Side-chain substitutions in a minibinder against a bacterial winged helix-turn-helix regulator

The target is a bacterial transcriptional regulator of the winged helix-turn-helix family, and the sequence used may represent only one domain of it. The binder is an 85-residue miniprotein. All structures and outcomes described here are computed by a model, and none has been measured.

Target sequence: MSEWTFLTNHARVLMQLANQSQITARDLSSLIGITERSVRSIIADLEAEGYIEKLKEGRRVNYKIHTKLPFRHPTQKDHSIEKLLKALGCKPAK

Starting binder: SNDDDDDDSEPSLRRRFERADRRLRRLLEARGLLSPAALAKAESDAAGTVIIYQRLTSRYRAGKMDADALKIAIEIFEIEIERLS

The two are predicted to dock like this:
């Protein structure tokens, strides 16, 4: 099950976090159309690889995206999340 | 070592992308993953795969993918081809 790719809902979650850094798992679940459990699992995957960092700011969670980190596959370490987001038509995180 | 597949030139990357696109599209179609039903509220990876695939291919056709974007798209297409094969 470590075979998630950026052709999965992981990419959709990442794109949404790039658009809205303060978004709940419930909101992500509604926007993407998957369960909250799936959203939390995806966030955990992204966090475990260091692509995002969860920050608590009062009542809401704020996500920082580490856009300069390399792609998750070892043979493609020249790729960055910033370039992935640009390929998808997203603006880099602020 | 002057093989076209090892070359990071835009023409080489475009050929590799188009090859991966054709192979992936056939696999997605064979599994019904490009159907309206798969595009509806799919509970899982099917909806994500279709949406991201369509976004990348649309941007490719519009000429909006530079060399770095092509390298990334080729890699994720090839990984998915392997998973579906």
């Amino acid at each position: 099950m470590s075979e998630w790719t950026f052709l999965t809902n992981h990419a959709r979650v990442l794109m949404q976090l790039a658009n809205q850094s303060q978004i709940t798992a419930r909101d992500l679940s509604s926007l993407i159309g998957i369960t909250e459990r799936s959203v939390r699992s995806i966030i955990a995957d992204l966090e475990a690889e260091g692509y995002i960092e969860k920050l608590k700011e009062g009542r809401r969670v704020n996500y920082k995206i580490h856009t300069k980190l390399p792609f998750r596959h070892p043979t493609q370490k020249d790729h960055s999340i910033e370039k992935l987001l640009k390929a998808l038509g997203c603006k880099p995180a602020k | 070592s002057n093989d076209d597949d090892d070359d990071d030139s835009e023409p080489s990357l475009r050929r590799r992308f188009e090859r991966a696109d054709r192979r992936l599209r056939r696999l997605l179609e064979a599994r019904g993953l490009l159907s309206p039903a798969a595009l509806a509220k799919a509970e899982s990876d099917a909806a994500g795969t279709v949406i991201i695939y369509q976004r990348l291919t649309s941007r490719y056709r519009a000429g909006k993918m530079d060399a770095d974007a092509l390298k990334i798209a080729i890699e994720i297409f090839e990984i998915e081809i392997e998973r579906l094969s």

The site on the target takes in Thr5 to Met15, a stretch around Gly33 to Ser38, and the region from Thr75 to Gly89. It combines hydrophobic side chains with charged residues and exposed backbone. The binder faces it with helices 3 and 4 and the loop preceding helix 3. Each step makes one or two substitutions in the best design so far and is compared with that design.

1. Alanine is put in place of the binder's Arg59, a helix 3 residue that hydrogen-bonds to the backbone of target Lys86 and Ala87 and lies against Ala87, Leu88 and Gly89. Predicted affinity falls sharply, and the starting design is retained. The model cannot place the variant reliably, so its contacts are unknown. Arginine probably caps the exposed carbonyls at the end of this target helix, which a methyl group cannot do.

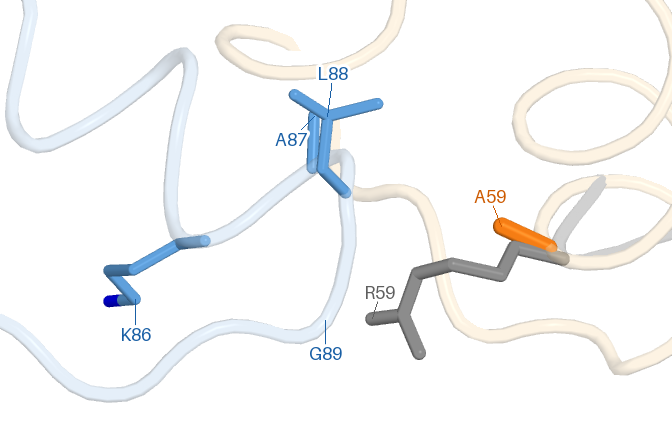
Alanine in place of Arg59, overlaid on the earlier pose near target Lys86 to Gly89, with the old side chain gray, the new one orange and target residues blue. In every panel, a dashed line is a polar contact in that particular model; a bond that most other predictions lack is treated as absent in the text.

2. Aspartate replaces Glu43, a binder loop residue that only grazes target Gly33 and Ile34. The substitution is predicted to improve binding and is carried forward. Asp43 rests against Ile34, although binder Ile79 loses contact with target His73. The charge is unchanged, so the shorter side chain may simply let the loop settle closer.

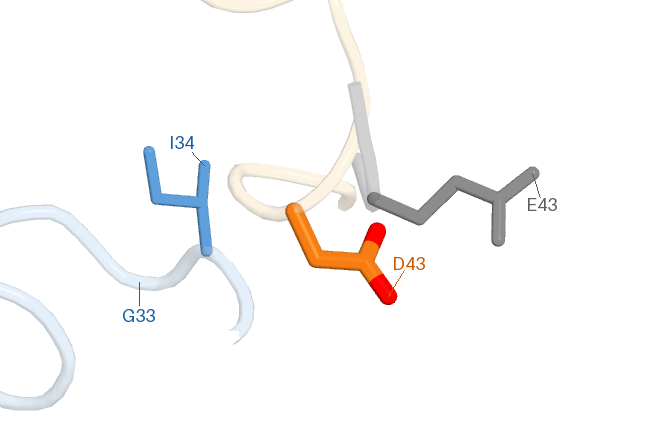
Aspartate in place of Glu43, beside target Gly33 and Ile34.

3. The binder receives glutamate in place of Ile52 and methionine in place of Ile72. Ile52, on helix 3, sits among target Leu7, Ala11, Arg12 and Leu88, while Ile72, on helix 4, meets Phe71, His79 and Leu84. The pair is predicted to be severely damaging and is discarded. No dependable complex emerges. Burying a carboxylate among largely hydrophobic neighbours is a likely cause, though methionine may contribute.

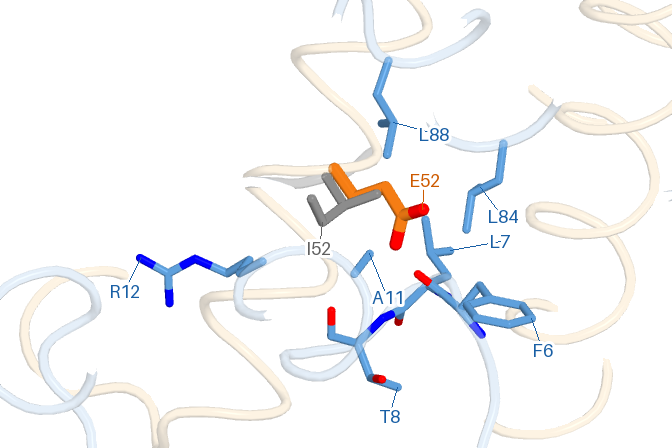
Glutamate in place of Ile52, overlaid on the earlier pose among target residues including Leu7, Ala11, Arg12 and Leu88.

4. Glutamine takes the place of binder Ile51, which leans on target Arg12, and tryptophan that of Arg59, which bonds to the Ala87 backbone. Predicted affinity decreases greatly, and neither is kept. The binding mode is again uncertain. Losing arginine could suffice, given step 1, so little can be concluded about glutamine.

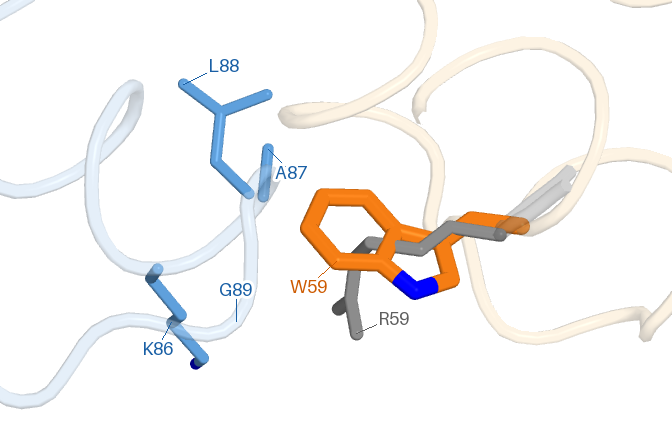
Tryptophan in place of Arg59, with target Lys86 to Gly89.

5. Arginine replaces the binder's Ala42, a loop residue at the margin of target Arg12, Gly33 and Ile34, and leucine replaces Ile76, which touches target Leu7 from helix 4. Predicted affinity rises markedly, making this the best design so far. Arg42 only brushes Gly33 and Ile34, whereas Leu76 engages Phe6. Elsewhere, binder Asp68 gains a salt bridge with target Lys83, and binder Ile72 leaves target Phe71. Leucine's different branching may seat helix 4 better, but the two substitutions are not tested apart.

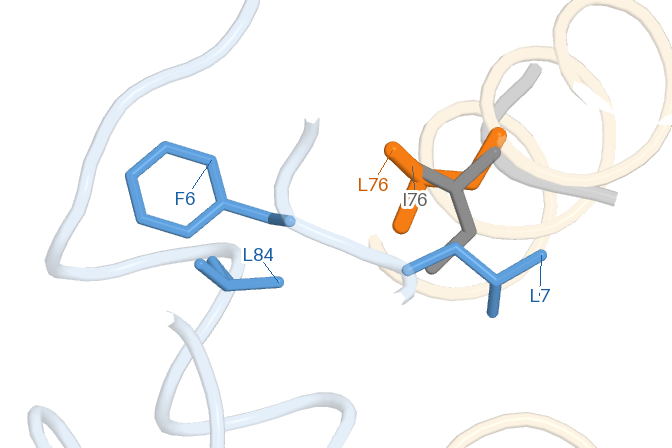
Leucine in place of Ile76, with target Phe6, Leu7 and Leu84.

6. On binder helix 3, valine is put in place of Tyr53, which skims target Leu7, and lysine in place of Arg55, which contacts Met15 and Leu88 and bonds to the Leu88 backbone. The variant is inferior by the score and is set aside. Val53 meets Leu7, as does binder Leu76, and binder Asp43 gains a backbone bond to target Gly33. Lys55, however, keeps only its packing against Leu88. The lost reach and hydrogen bond of arginine plausibly outweigh the gains.

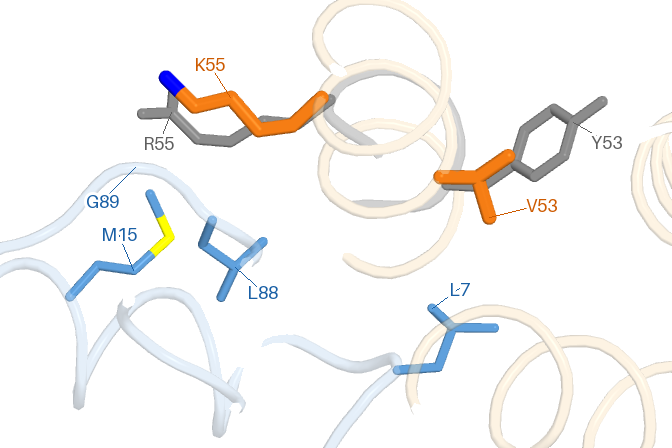
Valine in place of Tyr53 and lysine in place of Arg55, with target Leu7, Met15, Leu88 and Gly89.

7. Tyrosine replaces binder Arg42, which is loosely associated with target Gly33 and Ile34, and valine replaces Thr57, a helix 3 residue with no lasting target contact. The combination is predicted to be advantageous, and both are adopted. Tyr42 lies across Gly33, Ile34 and Thr35 and hydrogen-bonds to the Ile34 backbone, while neighbouring Asp43 gains a backbone bond to Gly33. A flat ring seems well suited to this target loop. Val57 stays clear of the target, but an indirect contribution cannot be excluded.

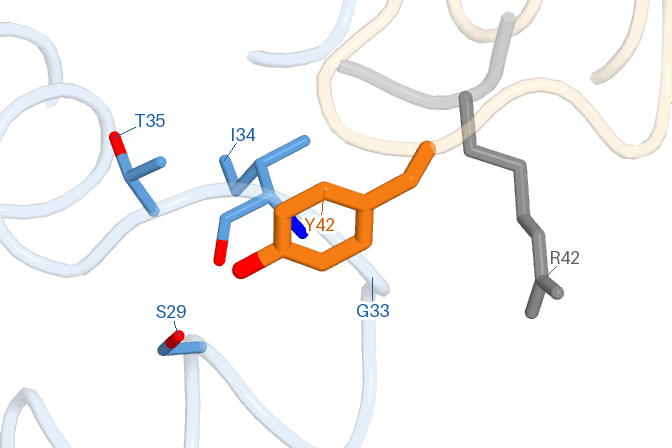
Tyrosine in place of Arg42, with target Ser29, Gly33, Ile34 and Thr35.

8. Tryptophan is introduced in place of binder Asp43, and methionine in place of Leu56. By now Asp43 contacts target Ile34 and Thr35 and hydrogen-bonds to Ser38 and the backbone of Gly33 and Thr35. Leu56, on helix 3, covers target Ala87 and Leu88. The pair is predicted to impair binding severely and is dropped. Trp43 merely grazes Gly33 and Thr35, Met56 retains only Leu88, and binder Tyr42 loses Thr35. The bulky indole probably cannot enter the polar niche that aspartate occupies, though either substitution may be costly.

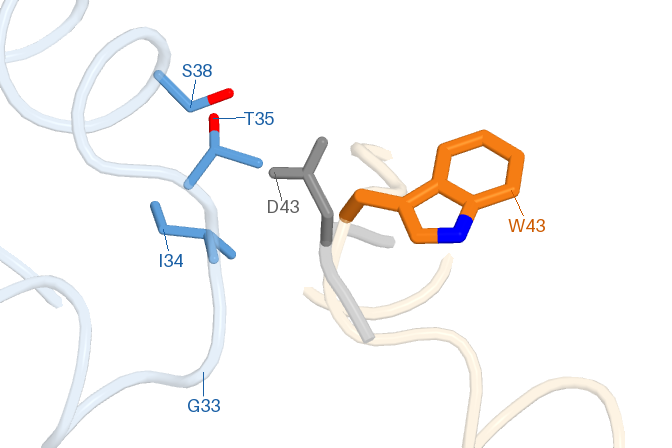
Tryptophan in place of Asp43, with target Gly33, Ile34, Thr35 and Ser38.

9. Leucine alone replaces binder Arg59, the partner of the target's Lys86 and Ala87 backbone. Predicted affinity falls a long way, so arginine stays. Leu59 touches only Leu88, binder Leu56 loses Ala87, and the distant bond between Asp43 and target Gly33 disappears. Hydrophobic contact apparently cannot stand in for arginine's hydrogen bonds.

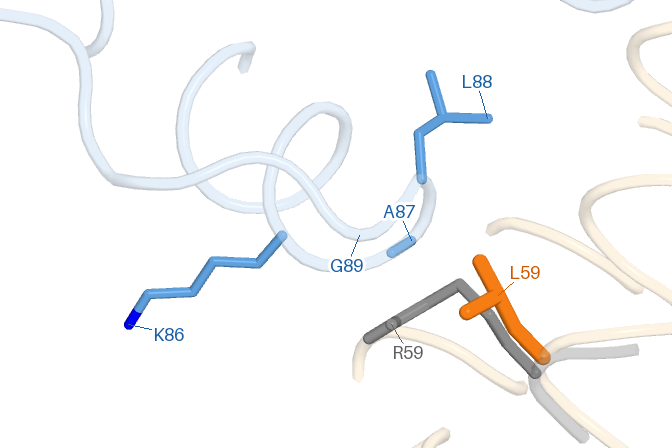
Leucine in place of Arg59, with target Lys86 to Gly89.

10. Alanine replaces Gly48, which lies on binder helix 3 just short of target Thr8, Asn9 and Arg12. Lysine replaces Glu75, which contacts target Gln76 and hydrogen-bonds to His79 from helix 4. The result is far inferior by the score and is not retained. Ala48 presses against Thr8 and Asn9, and Lys75 bonds to the backbone of target Thr75 in exchange for glutamate's contacts. Binder Asp45, Thr49 and Ile72 gain contacts, but Tyr42 loses its packing along target Gly33 to Thr35. The added methyl may shift the binder, and the charge reversal may also be unfavourable.

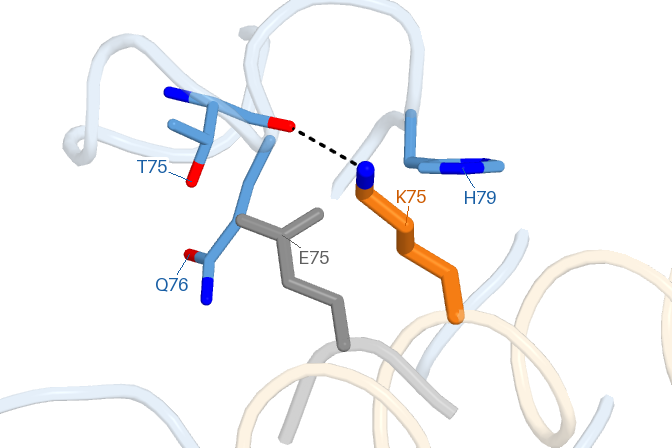
Lysine in place of Glu75, with target Thr75, Gln76 and His79.

11. Asparagine is put in place of binder Tyr42, which covers target Gly33 to Thr35, and valine in place of Ile52, which contacts Leu7, Ala11, Arg12 and Leu88. Predicted affinity decreases, and the best design so far is unchanged. Asn42 bonds to the backbone of target Ile32 and Gly33 but lacks the ring's packing, and binder Asp43 loses its Gly33 bond. Val52 keeps its other partners but no longer reaches Leu88. Both smaller residues give up buried surface, which may explain the decline.

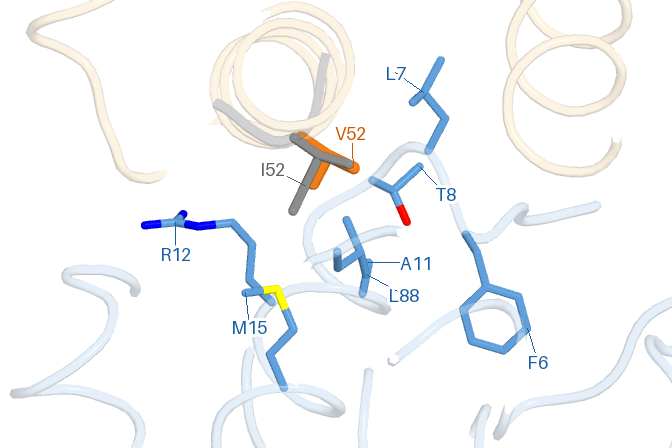
Valine in place of Ile52, among target residues including Leu7, Ala11, Arg12 and Leu88.

12. The binder takes lysine in place of Arg59, which bonds to the backbone of target Lys86 and Ala87 and meets Leu88 and Gly89. This is predicted to be highly damaging and is rejected. Lys59 makes only glancing contact with Ala87 and Gly89, and binder Asp43 loses interactions with target Gly33, Ile34 and Thr35. Positive charge alone seems insufficient. With alanine and leucine also faring poorly, the likely requirement is arginine's long reach and its guanidinium group, which can bridge neighbouring carbonyls.

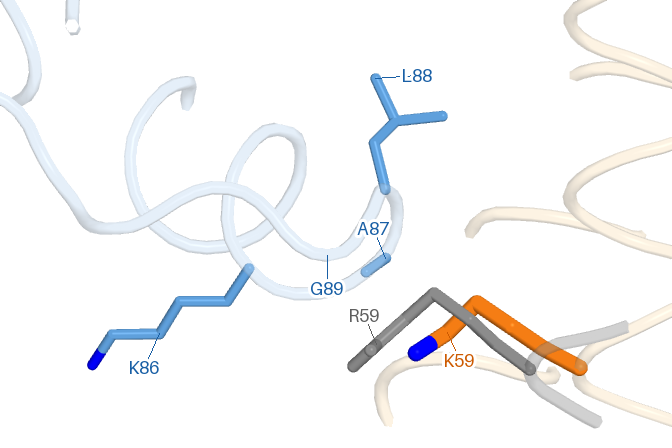
Lysine in place of Arg59, with target Lys86 to Gly89.

13. Glycine replaces Asp68, a residue of binder helix 4 that rests against target Lys83 and forms a salt bridge with it. Predicted affinity falls steeply, and aspartate is kept. Gly68 has no persistent contact with the target. The missing charge pair is the simplest explanation, although glycine may also loosen the helix.

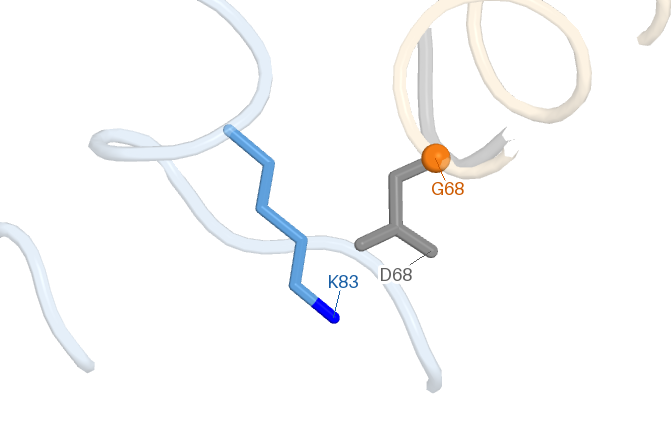
Glycine in place of Asp68, beside target Lys83.

14. On binder helix 4, tyrosine replaces Lys71, which scarcely reaches target His79, and threonine replaces Phe77, which lies against target Leu7. Together they are predicted to impair binding greatly and are abandoned. Tyr71 meets target Lys77 and His79, but Thr77 nearly loses Leu7, and binder Arg59 no longer rests against Ala87. Uncovering Leu7 may cost more than the new ring supplies, though tyrosine could itself be unfavourable.

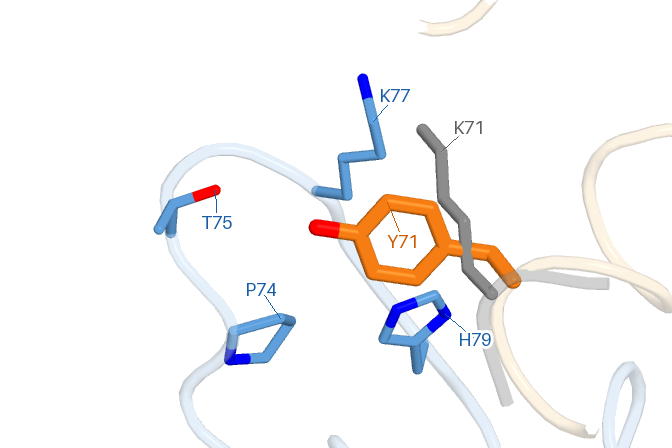
Tyrosine in place of Lys71, with target Pro74, Thr75, Lys77 and His79.

15. Lysine is put in place of binder Tyr42, the ring over target Gly33 to Thr35, and alanine in place of Gly48, close to Thr8, Asn9 and Arg12. The variant scores as far inferior and goes no further. Lys42 holds only Gly33, while Ala48 again meets Thr8 and Asn9. In the binder loop, Asp43 loses its Gly33 bond and Thr35 packing, and Ser44 its bond to target Asn9. The loop suffers in both Ala48 variants, which suggests crowding at position 48, but here the missing ring is an equally plausible cause.

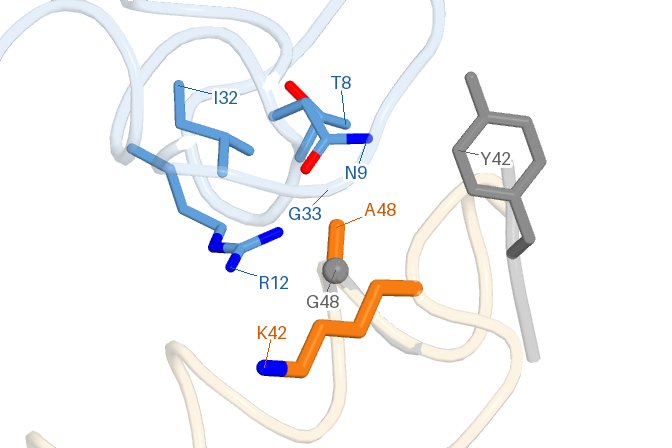
Lysine in place of Tyr42 and alanine in place of Gly48, with the old binder overlaid on the new pose near target Thr8, Asn9, Arg12, Ile32 and Gly33.

16. Asparagine replaces binder Asp45, a helix 3 residue at the fringe of target Asn9, and tyrosine replaces Lys71, at the fringe of His79. Predicted affinity decreases substantially, so neither is carried forward. Asn45 brushes Thr8, Asn9 and His10, Tyr71 rests on His79, and binder Asp8 gains a salt bridge with target Lys77. Meanwhile Tyr42 loses its packing against target Gly33 and Ile34, and Asp43 its Gly33 bond. The weakened loop may account for the result, but the contacts do not reveal which substitution disturbs it.

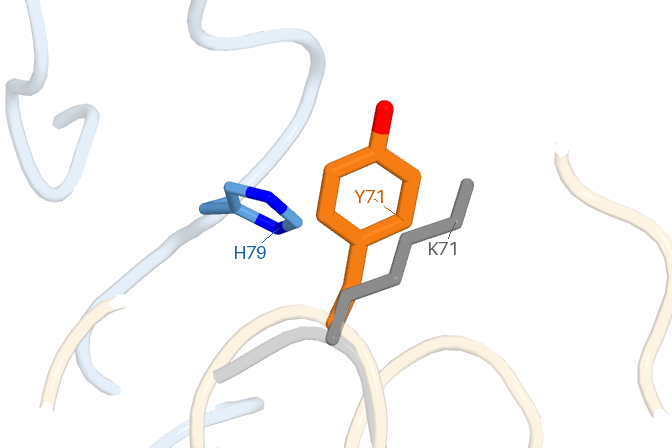
Tyrosine in place of Lys71, beside target His79.

17. The binder receives tyrosine in place of Gly48, near target Thr8, Asn9 and Arg12, and valine in place of Arg55, which contacts Met15 and bonds to the Leu88 backbone. The pair is predicted to be very damaging and is not adopted. The model finds no trustworthy arrangement of the two proteins. A ring at position 48 probably clashes with the target, and valine cannot supply arginine's hydrogen bond, so either could be responsible.

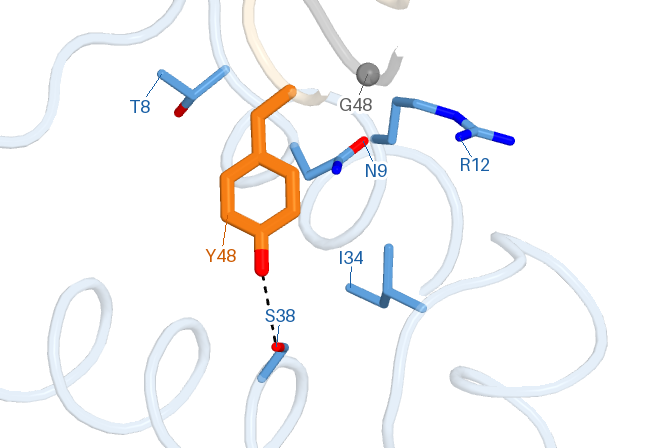
Tyrosine in place of Gly48, with target Thr8, Asn9, Arg12, Ile34 and Ser38.

The best design overall is that of step 7, with tyrosine in place of Ala42, aspartate in place of Glu43, valine in place of Thr57 and leucine in place of Ile76. Its predicted binding is far better than that of the starting design, and its interface is modelled with confidence.

Final binder: SNDDDDDDSEPSLRRRFERADRRLRRLLEARGLLSPAALAKYDSDAAGTVIIYQRLVSRYRAGKMDADALKIAIELFEIEIERLS

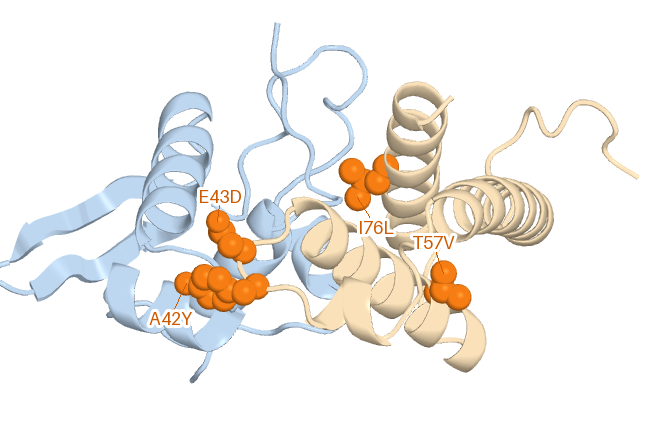
The final complex, with the target pale blue, the binder pale orange and side chains that differ from the start shown as orange spheres.

For this target, the predictions favor a hydrophobic centre with specific polar anchors around it. Binder Ile52, Leu56, Ile72, Leu76 and Phe77 together cover target Phe6, Leu7, Ala11, Leu84, Ala87 and Leu88. The clearest anchors, each tested alone, are binder Arg59 against the backbone of target Lys86 and Ala87, and Asp68 against Lys83. In the binder loop, the predictions favor a short acid at position 43 and, less directly, an aromatic ring at 42, both engaging target Gly33 to Thr35.

The predictions argue against replacing Arg59, even with lysine, and against stripping the side chain from Asp68. Paired substitutions suggest, less firmly, keeping Arg55, Glu75 and a side-chain-free Gly48, and avoiding bulk at 43, tyrosine at 71, and smaller or polar residues at 52 and 77. A new contact is of little predicted value when it comes at the expense of these anchors or the loop.